# Editing a nanobody against an ATP synthase subunit

The surface covered by this nanobody consists of several β-strands and their neighboring loops, mixing greasy side chains with charged ones. It belongs to a bacterial protein containing the N-terminal domain of the ATP synthase F1 delta/epsilon subunit.

Target: MGMKVKIVSPSKKIFEGEAVSLLVNTEVGETEILEKHAKLMAIIKGKIKIKEQNGNENIFELKDKKGLIQVDNQEITIFVM

Starting nanobody: QVQLQESGGGLVQAGGSLRLSCAASGRTFSIQVFGWFRQAPGTEREFVAAINWKSGLTYYADSVKGRFTISIDKAKNTVYLQMNSLKPEDTAVYYCAAYALEGGYSYKKYWGQGTQVTVSS

All structures and binding outcomes here were computed, and none was measured in the lab. Residues are numbered sequentially along each chain, without antibody numbering. Edits always refer to the binder, and each variant was built on and compared with the template, the best design up to that point.

## Variant 1

The edits were V to T at position 33 in CDR1 and Y to H at position 99 in CDR3. The starting nanobody had no reliable pose, so neither residue had known contacts. With both edits in place, the binder was predicted to underperform the template. Its placement stayed uncertain, leaving no structural explanation.

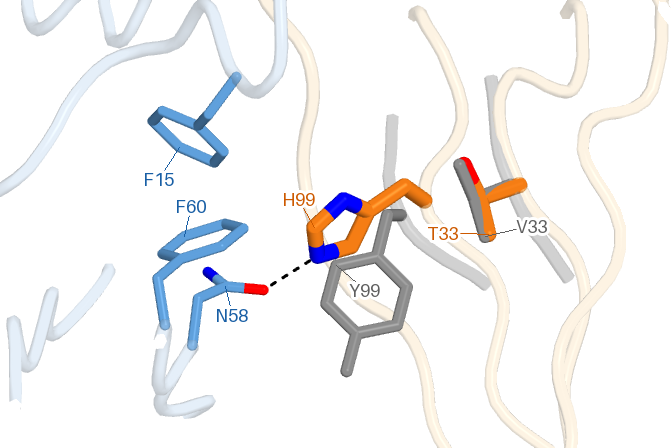
Edits at 33 and 99 near target F15, N58 and F60, with the old binder overlaid on the new pose, old side chains gray, new ones orange and target residues blue. Throughout, dashed lines are the polar contacts of just the one model drawn; the description keeps to bonds found in a majority of the models.

## Variant 2

Two CDR2 residues, also without known contacts, changed: I to L at position 51 and Y to A at position 59. This binder was predicted to bind more strongly and became the template. A pose emerged, with A59 against target M41 and L51 grazing it. The smaller alanine may have let the surfaces approach, though neither edit was isolated here.

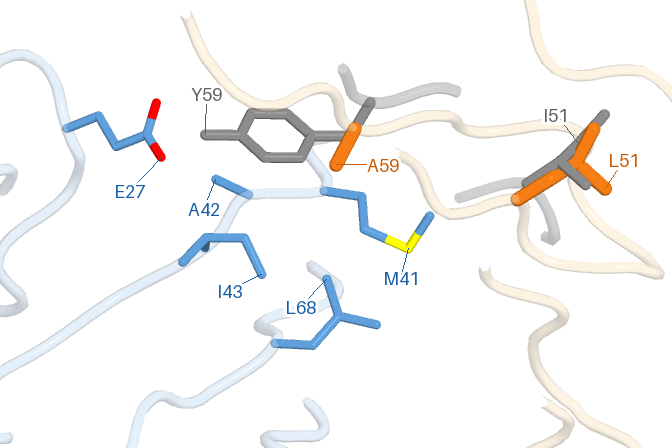
Edits at 51 and 59 near target M41, A42 and I43.

## Variant 3

The edits, in CDR3, were Y to W at position 105 and S to Y at position 106. Y105 shared a backbone hydrogen bond with target K13, and S106 rested against target S11 and K12. The variant was about equal in predicted binding, so the template stayed. W105 added packing on target K13 and Y106 on target P10, apparently without net benefit.

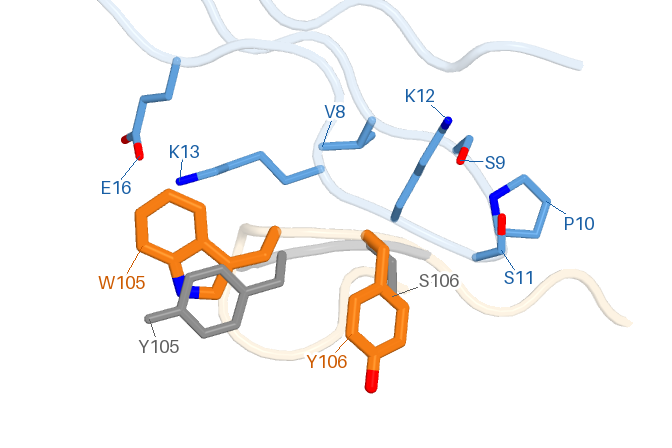
Edits at 105 and 106 beside target P10 through K13.

## Variant 4

Next came S to T at position 106, beside target S11 and K12, and Y to K at position 107. Y107 lay against target V8, S9, P10, F79 and V80, bonding backbone to backbone with S9 and hydrogen bonding to V80's main chain. With these edits, the modelled binder underperformed the template. T106 had no consistent contact, K107 kept only target V8 and F79, and the bond to target K13 vanished. CDR3 had probably loosened.

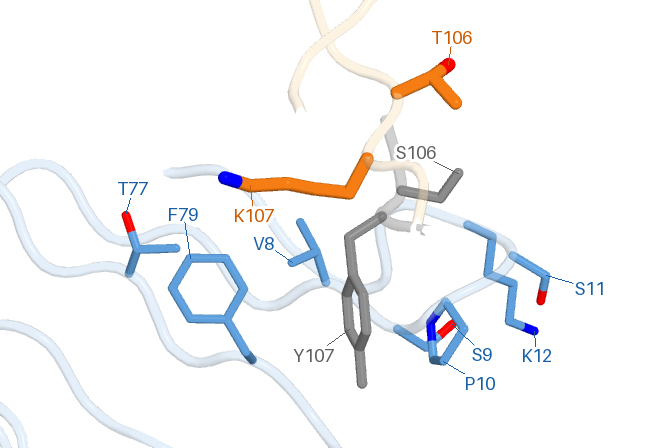
Edits at 106 and 107 near target V8 through K12 and F79.

## Variant 5

The single edit was L to I at position 57, where the CDR2 leucine leaned on target K39 and L40. Binding was predicted to weaken. I57 kept both partners and added target M41, so the contacts do not explain the drop.

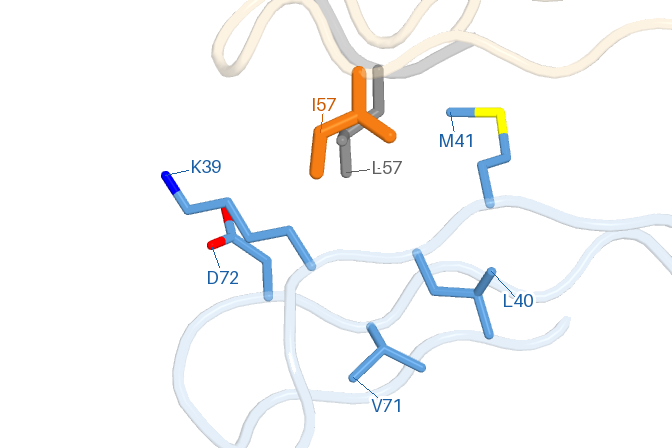
The edit at 57 beside target K39, L40 and M41.

## Variant 6

This variant combined G to Q at position 104, which brushed target K6 and K13, with Y to D at position 107, on the target V8 and F79 patch. It was a weaker predicted binder. Q104 skimmed target K13, D107 only grazed target P10 and S11, and binder residues 105 and 106 lost contacts. A short, charged aspartate likely suits this greasy patch poorly.

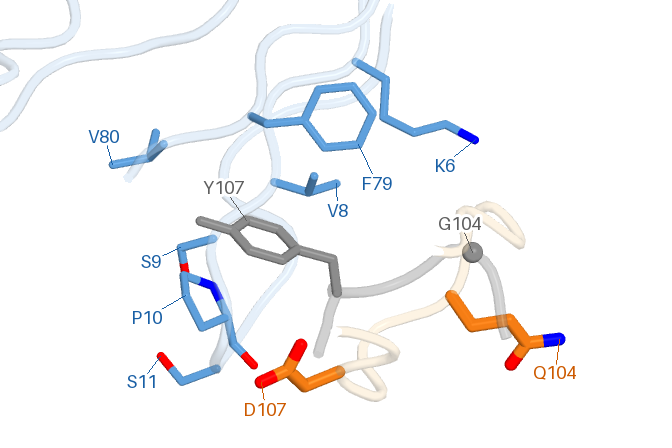
Edits at 104 and 107 near target K6, V8, P10 and F79.

## Variant 7

Two tyrosines touching target F79 changed: Y to F at position 99 and Y to I at position 107. With both in place, the binder was predicted to fall far below the template. It had no dependable pose. Both edits removed a hydroxyl, and isoleucine also gave up the flat ring, but this pair alone could not show which mattered.

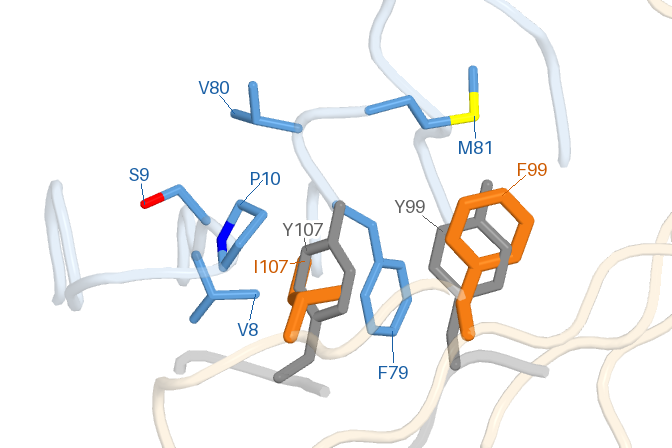
Edits at 99 and 107 near target V8, F79 and M81.

## Variant 8

The edits were Y to P at position 105, bonded to target K13, and Y to G at position 107, on target V8 and F79. Predicted binding was weaker. P105 preserved the backbone bond, whereas G107 merely brushed target V8, S9 and P10, suggesting that the missing side chain was costly.

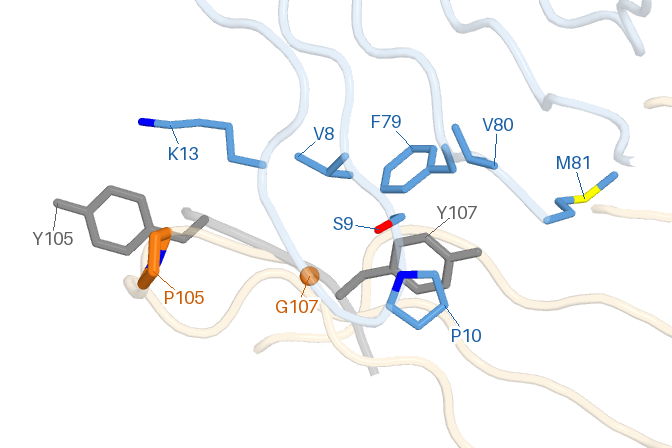
Edits at 105 and 107 near target V8, K13 and F79.

## Variant 9

Here A to Y at position 59, against target M41, accompanied Y to I at position 107, against target V8 and F79. The variant was a far weaker predicted binder and could not be placed reliably. It shared I107 with variant 7, casting suspicion on that edit.

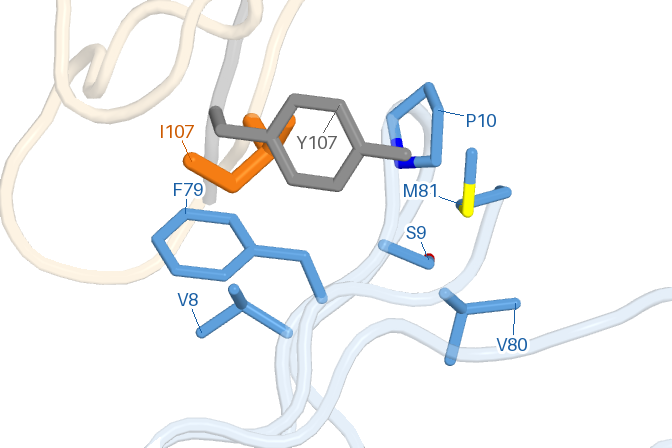
The edit at 107 near target V8, P10 and F79.

## Variant 10

The edits were L to F at position 57, Y to K at position 105 and S to L at position 106. The old residues touched target K39 and L40, K13, and S11 and K12, respectively. With all three in place, the modelled binder greatly underperformed the template. No trustworthy pose remained to reveal why.

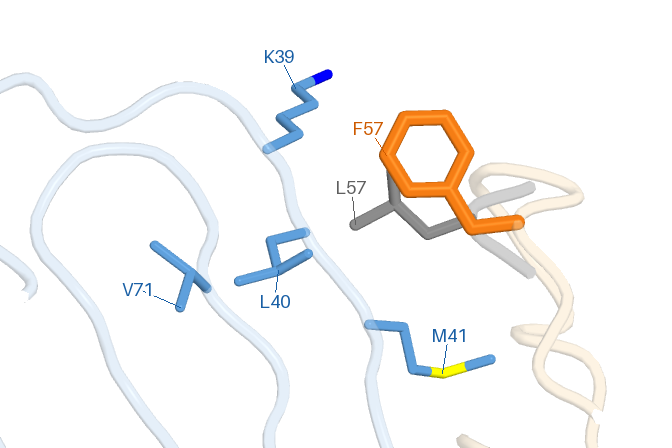
The edit at 57 near target K39, L40 and M41.

## Variant 11

Both tyrosines on target F79 changed again: Y to R at position 99 and Y to M at position 107. Binding was predicted to weaken, and the pose became uncertain. Flexible chains, one of them charged, may be poor substitutes for rings on this surface.

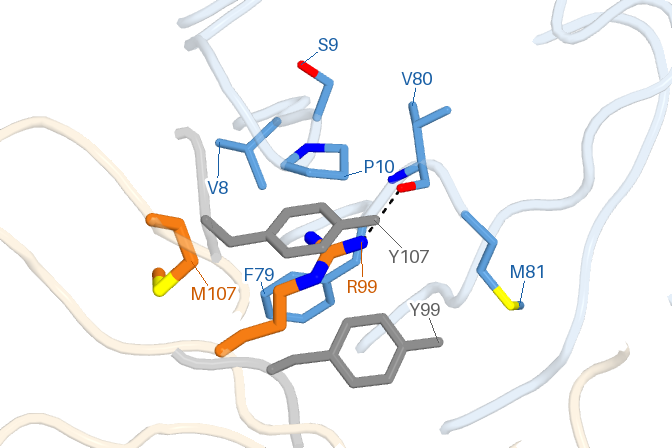
Edits at 99 and 107 near target F79, V80 and M81.

## Variant 12

The edits were L to I at position 51, L to F at position 57 and Y to I at position 99. The old residues met target M41 (faintly), K39 and L40, and F79, respectively. This was a weaker predicted binder. I51 and I99 kept their partners, but F57 lost target L40 and binder V33 left target F79, hinting at a poorer fit.

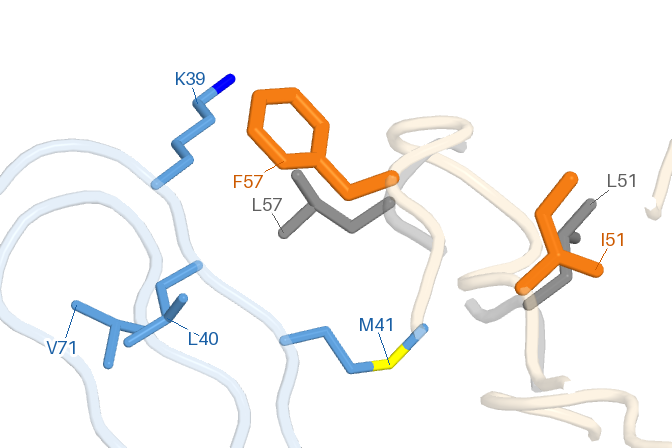
Edits at 51 and 57 near target K39, L40 and M41.

## Variant 13

The lone edit was Y to F at position 99, whose ring rested on target F79. With it in place, the binder was predicted to outperform the template and replaced it. F99 also reached target M81, while binder V33 and L57 gained target M41. Dropping the hydroxyl probably suited these nonpolar neighbors. The result also implicated I107 in variant 7.

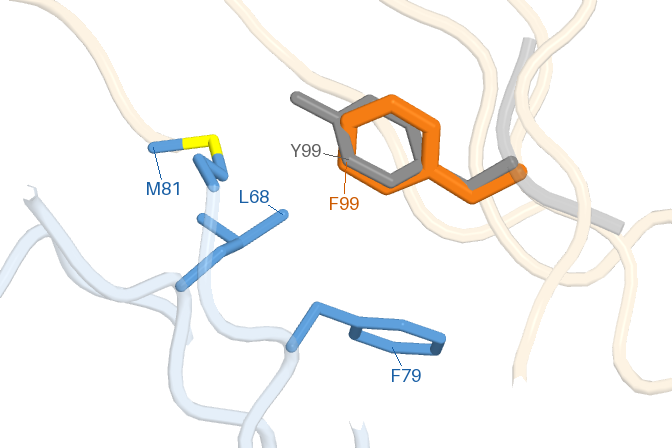
The edit at 99 among target L68, F79 and M81.

## Variant 14

The edit was A to Y at position 59, where alanine sat against target M41. Predicted binding was weaker. Y59 added target A42, I43 and a hydrogen bond to E27, but binder K65 lost its salt bridge to target E27, and binder V33 and A50 lost packing. The ring likely displaced its neighbors, consistent with alanine helping in variant 2.

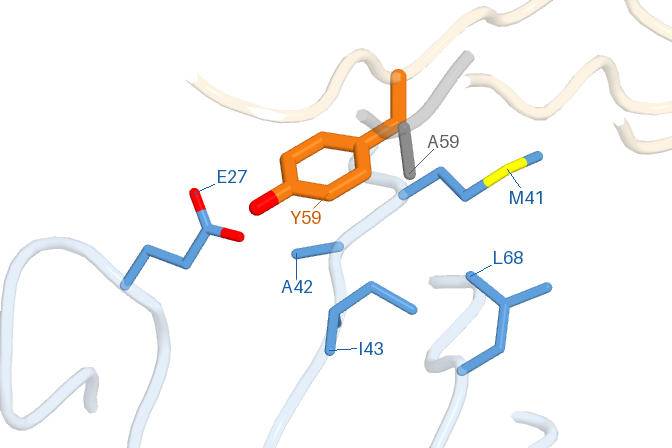
The edit at 59 near target E27, M41, A42 and I43.

## Variant 15

The edits were S to R at position 55, a CDR2 residue just reaching target D72, and Y to Q at position 105, bonded to target K13. This variant was a stronger predicted binder and became the template. R55 formed a salt bridge with target D72, and Q105 kept the backbone bond. The charge pair is a plausible cause, though it was never tested alone.

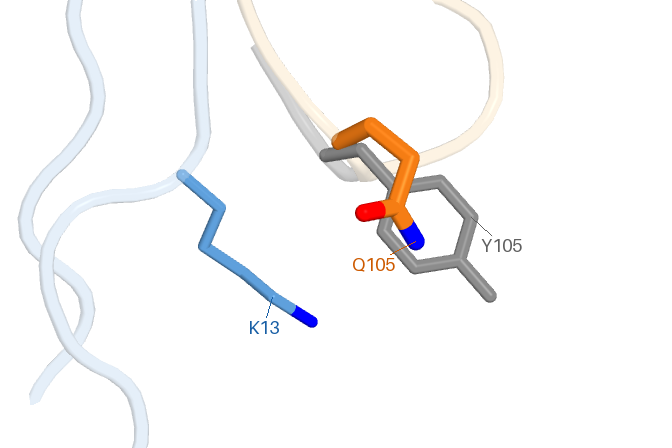
The edit at 105 beside target K13.

## Variant 16

Next came N to Y at position 52 and S to D at position 106. N52, in CDR2, touched target M41 and hydrogen bonded to Q70, while S106 bonded to target P10's backbone. With both edits, the modelled binder fell far short of the template. Y52 bonded to target D72 instead, and D106 kept its packing but lost the bond. Aspartate normally cannot donate a hydrogen bond, though either edit could be responsible.

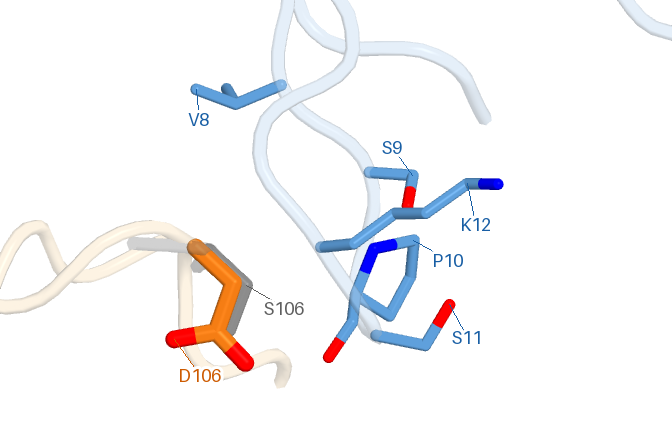
The edit at 106 beside target P10, S11 and K12.

## Variant 17

The edits were L to F at position 57, against target K39, L40 and M41, and Y to A at position 107, on the target V8 and F79 patch. Binding was predicted to be far weaker. F57 traded target L40 for Q70 and D72. A107 kept the backbone bond to target S9 but lost P10 and V80, suggesting that this bond alone was insufficient.

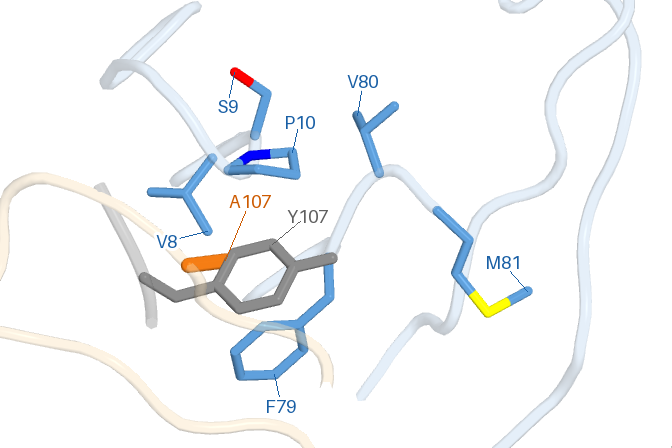
The edit at 107 near target S9, P10, F79 and V80.

## Variant 18

The edits were Q to R at position 32 in CDR1, L to I at position 51 and S to N at position 106. Q32 grazed target Q70 and F79, L51 grazed target M41, and S106 bonded to target P10. The variant was a stronger predicted binder and became the template. R32 and I51 remained peripheral, N106 preserved the bond, and binder F99 gained target L68. These small shifts do not single out a cause.

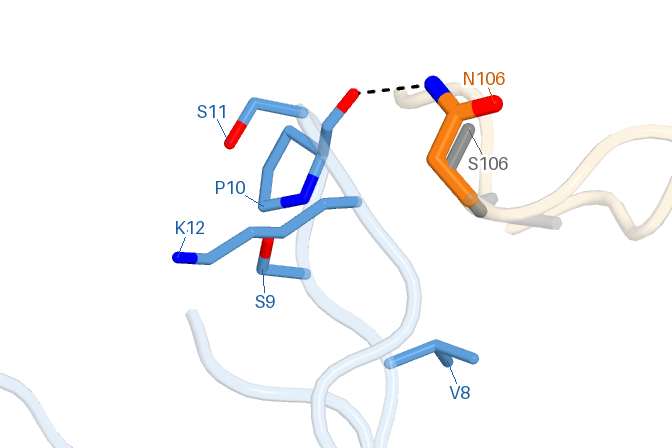
The edit at 106 near target P10, S11 and K12.

## Variant 19

The edit was A to Y at position 50, a CDR2 residue against target L68. With it in place, the binder was predicted to underperform the template. Y50 added target I43 and M81, but binder F47 and A59 lost packing, and binder R55 neared the like-charged target K39. The extra bulk probably crowded the interface.

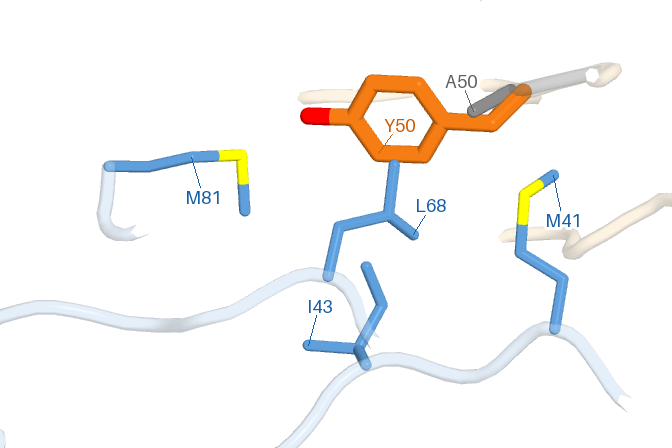
The edit at 50 among target I43, L68 and M81.

## What the target wants

Variant 18 was the best overall, with a confidently modelled interface and far better predicted binding than the start.

Final nanobody: QVQLQESGGGLVQAGGSLRLSCAASGRTFSIRVFGWFRQAPGTEREFVAAINWKRGLTAYADSVKGRFTISIDKAKNTVYLQMNSLKPEDTAVYYCAAFALEGGQNYKKYWGQGTQVTVSS

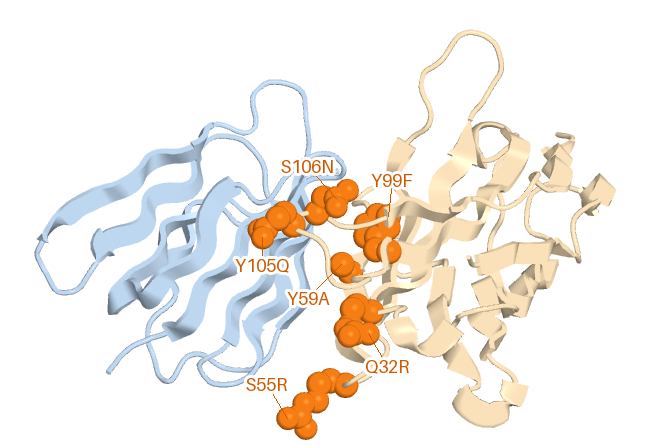
The final complex, with the target pale blue, the binder pale orange and side chains that differ from the start as orange spheres.

The predictions favor a hydrophobic center, with binder F99 on target L68, F79 and M81, supported by binder V33, F37, F47 and L101. They also favor tyrosine at binder position 107, which combines broad packing with hydrogen bonds to target S9 and V80. Every variant replacing it fared worse, although each carried another edit. Beside it, binder 105 kept its backbone bond to target K13 with varied side chains, while 106 appears to suit a hydrogen bond donor facing target P10.

In CDR2, the models favor alanine at 50 and 59, leucine at 57, and N52 bonded to target Q70. Positive charges complete the rim, with binder K54 and R55 pairing with target D72 and binder K65 with target E27. The predictions argue against removing the ring at 107, swapping leucine for isoleucine at 57, and placing tyrosine at 50 or 59, where new contacts came at the expense of existing ones.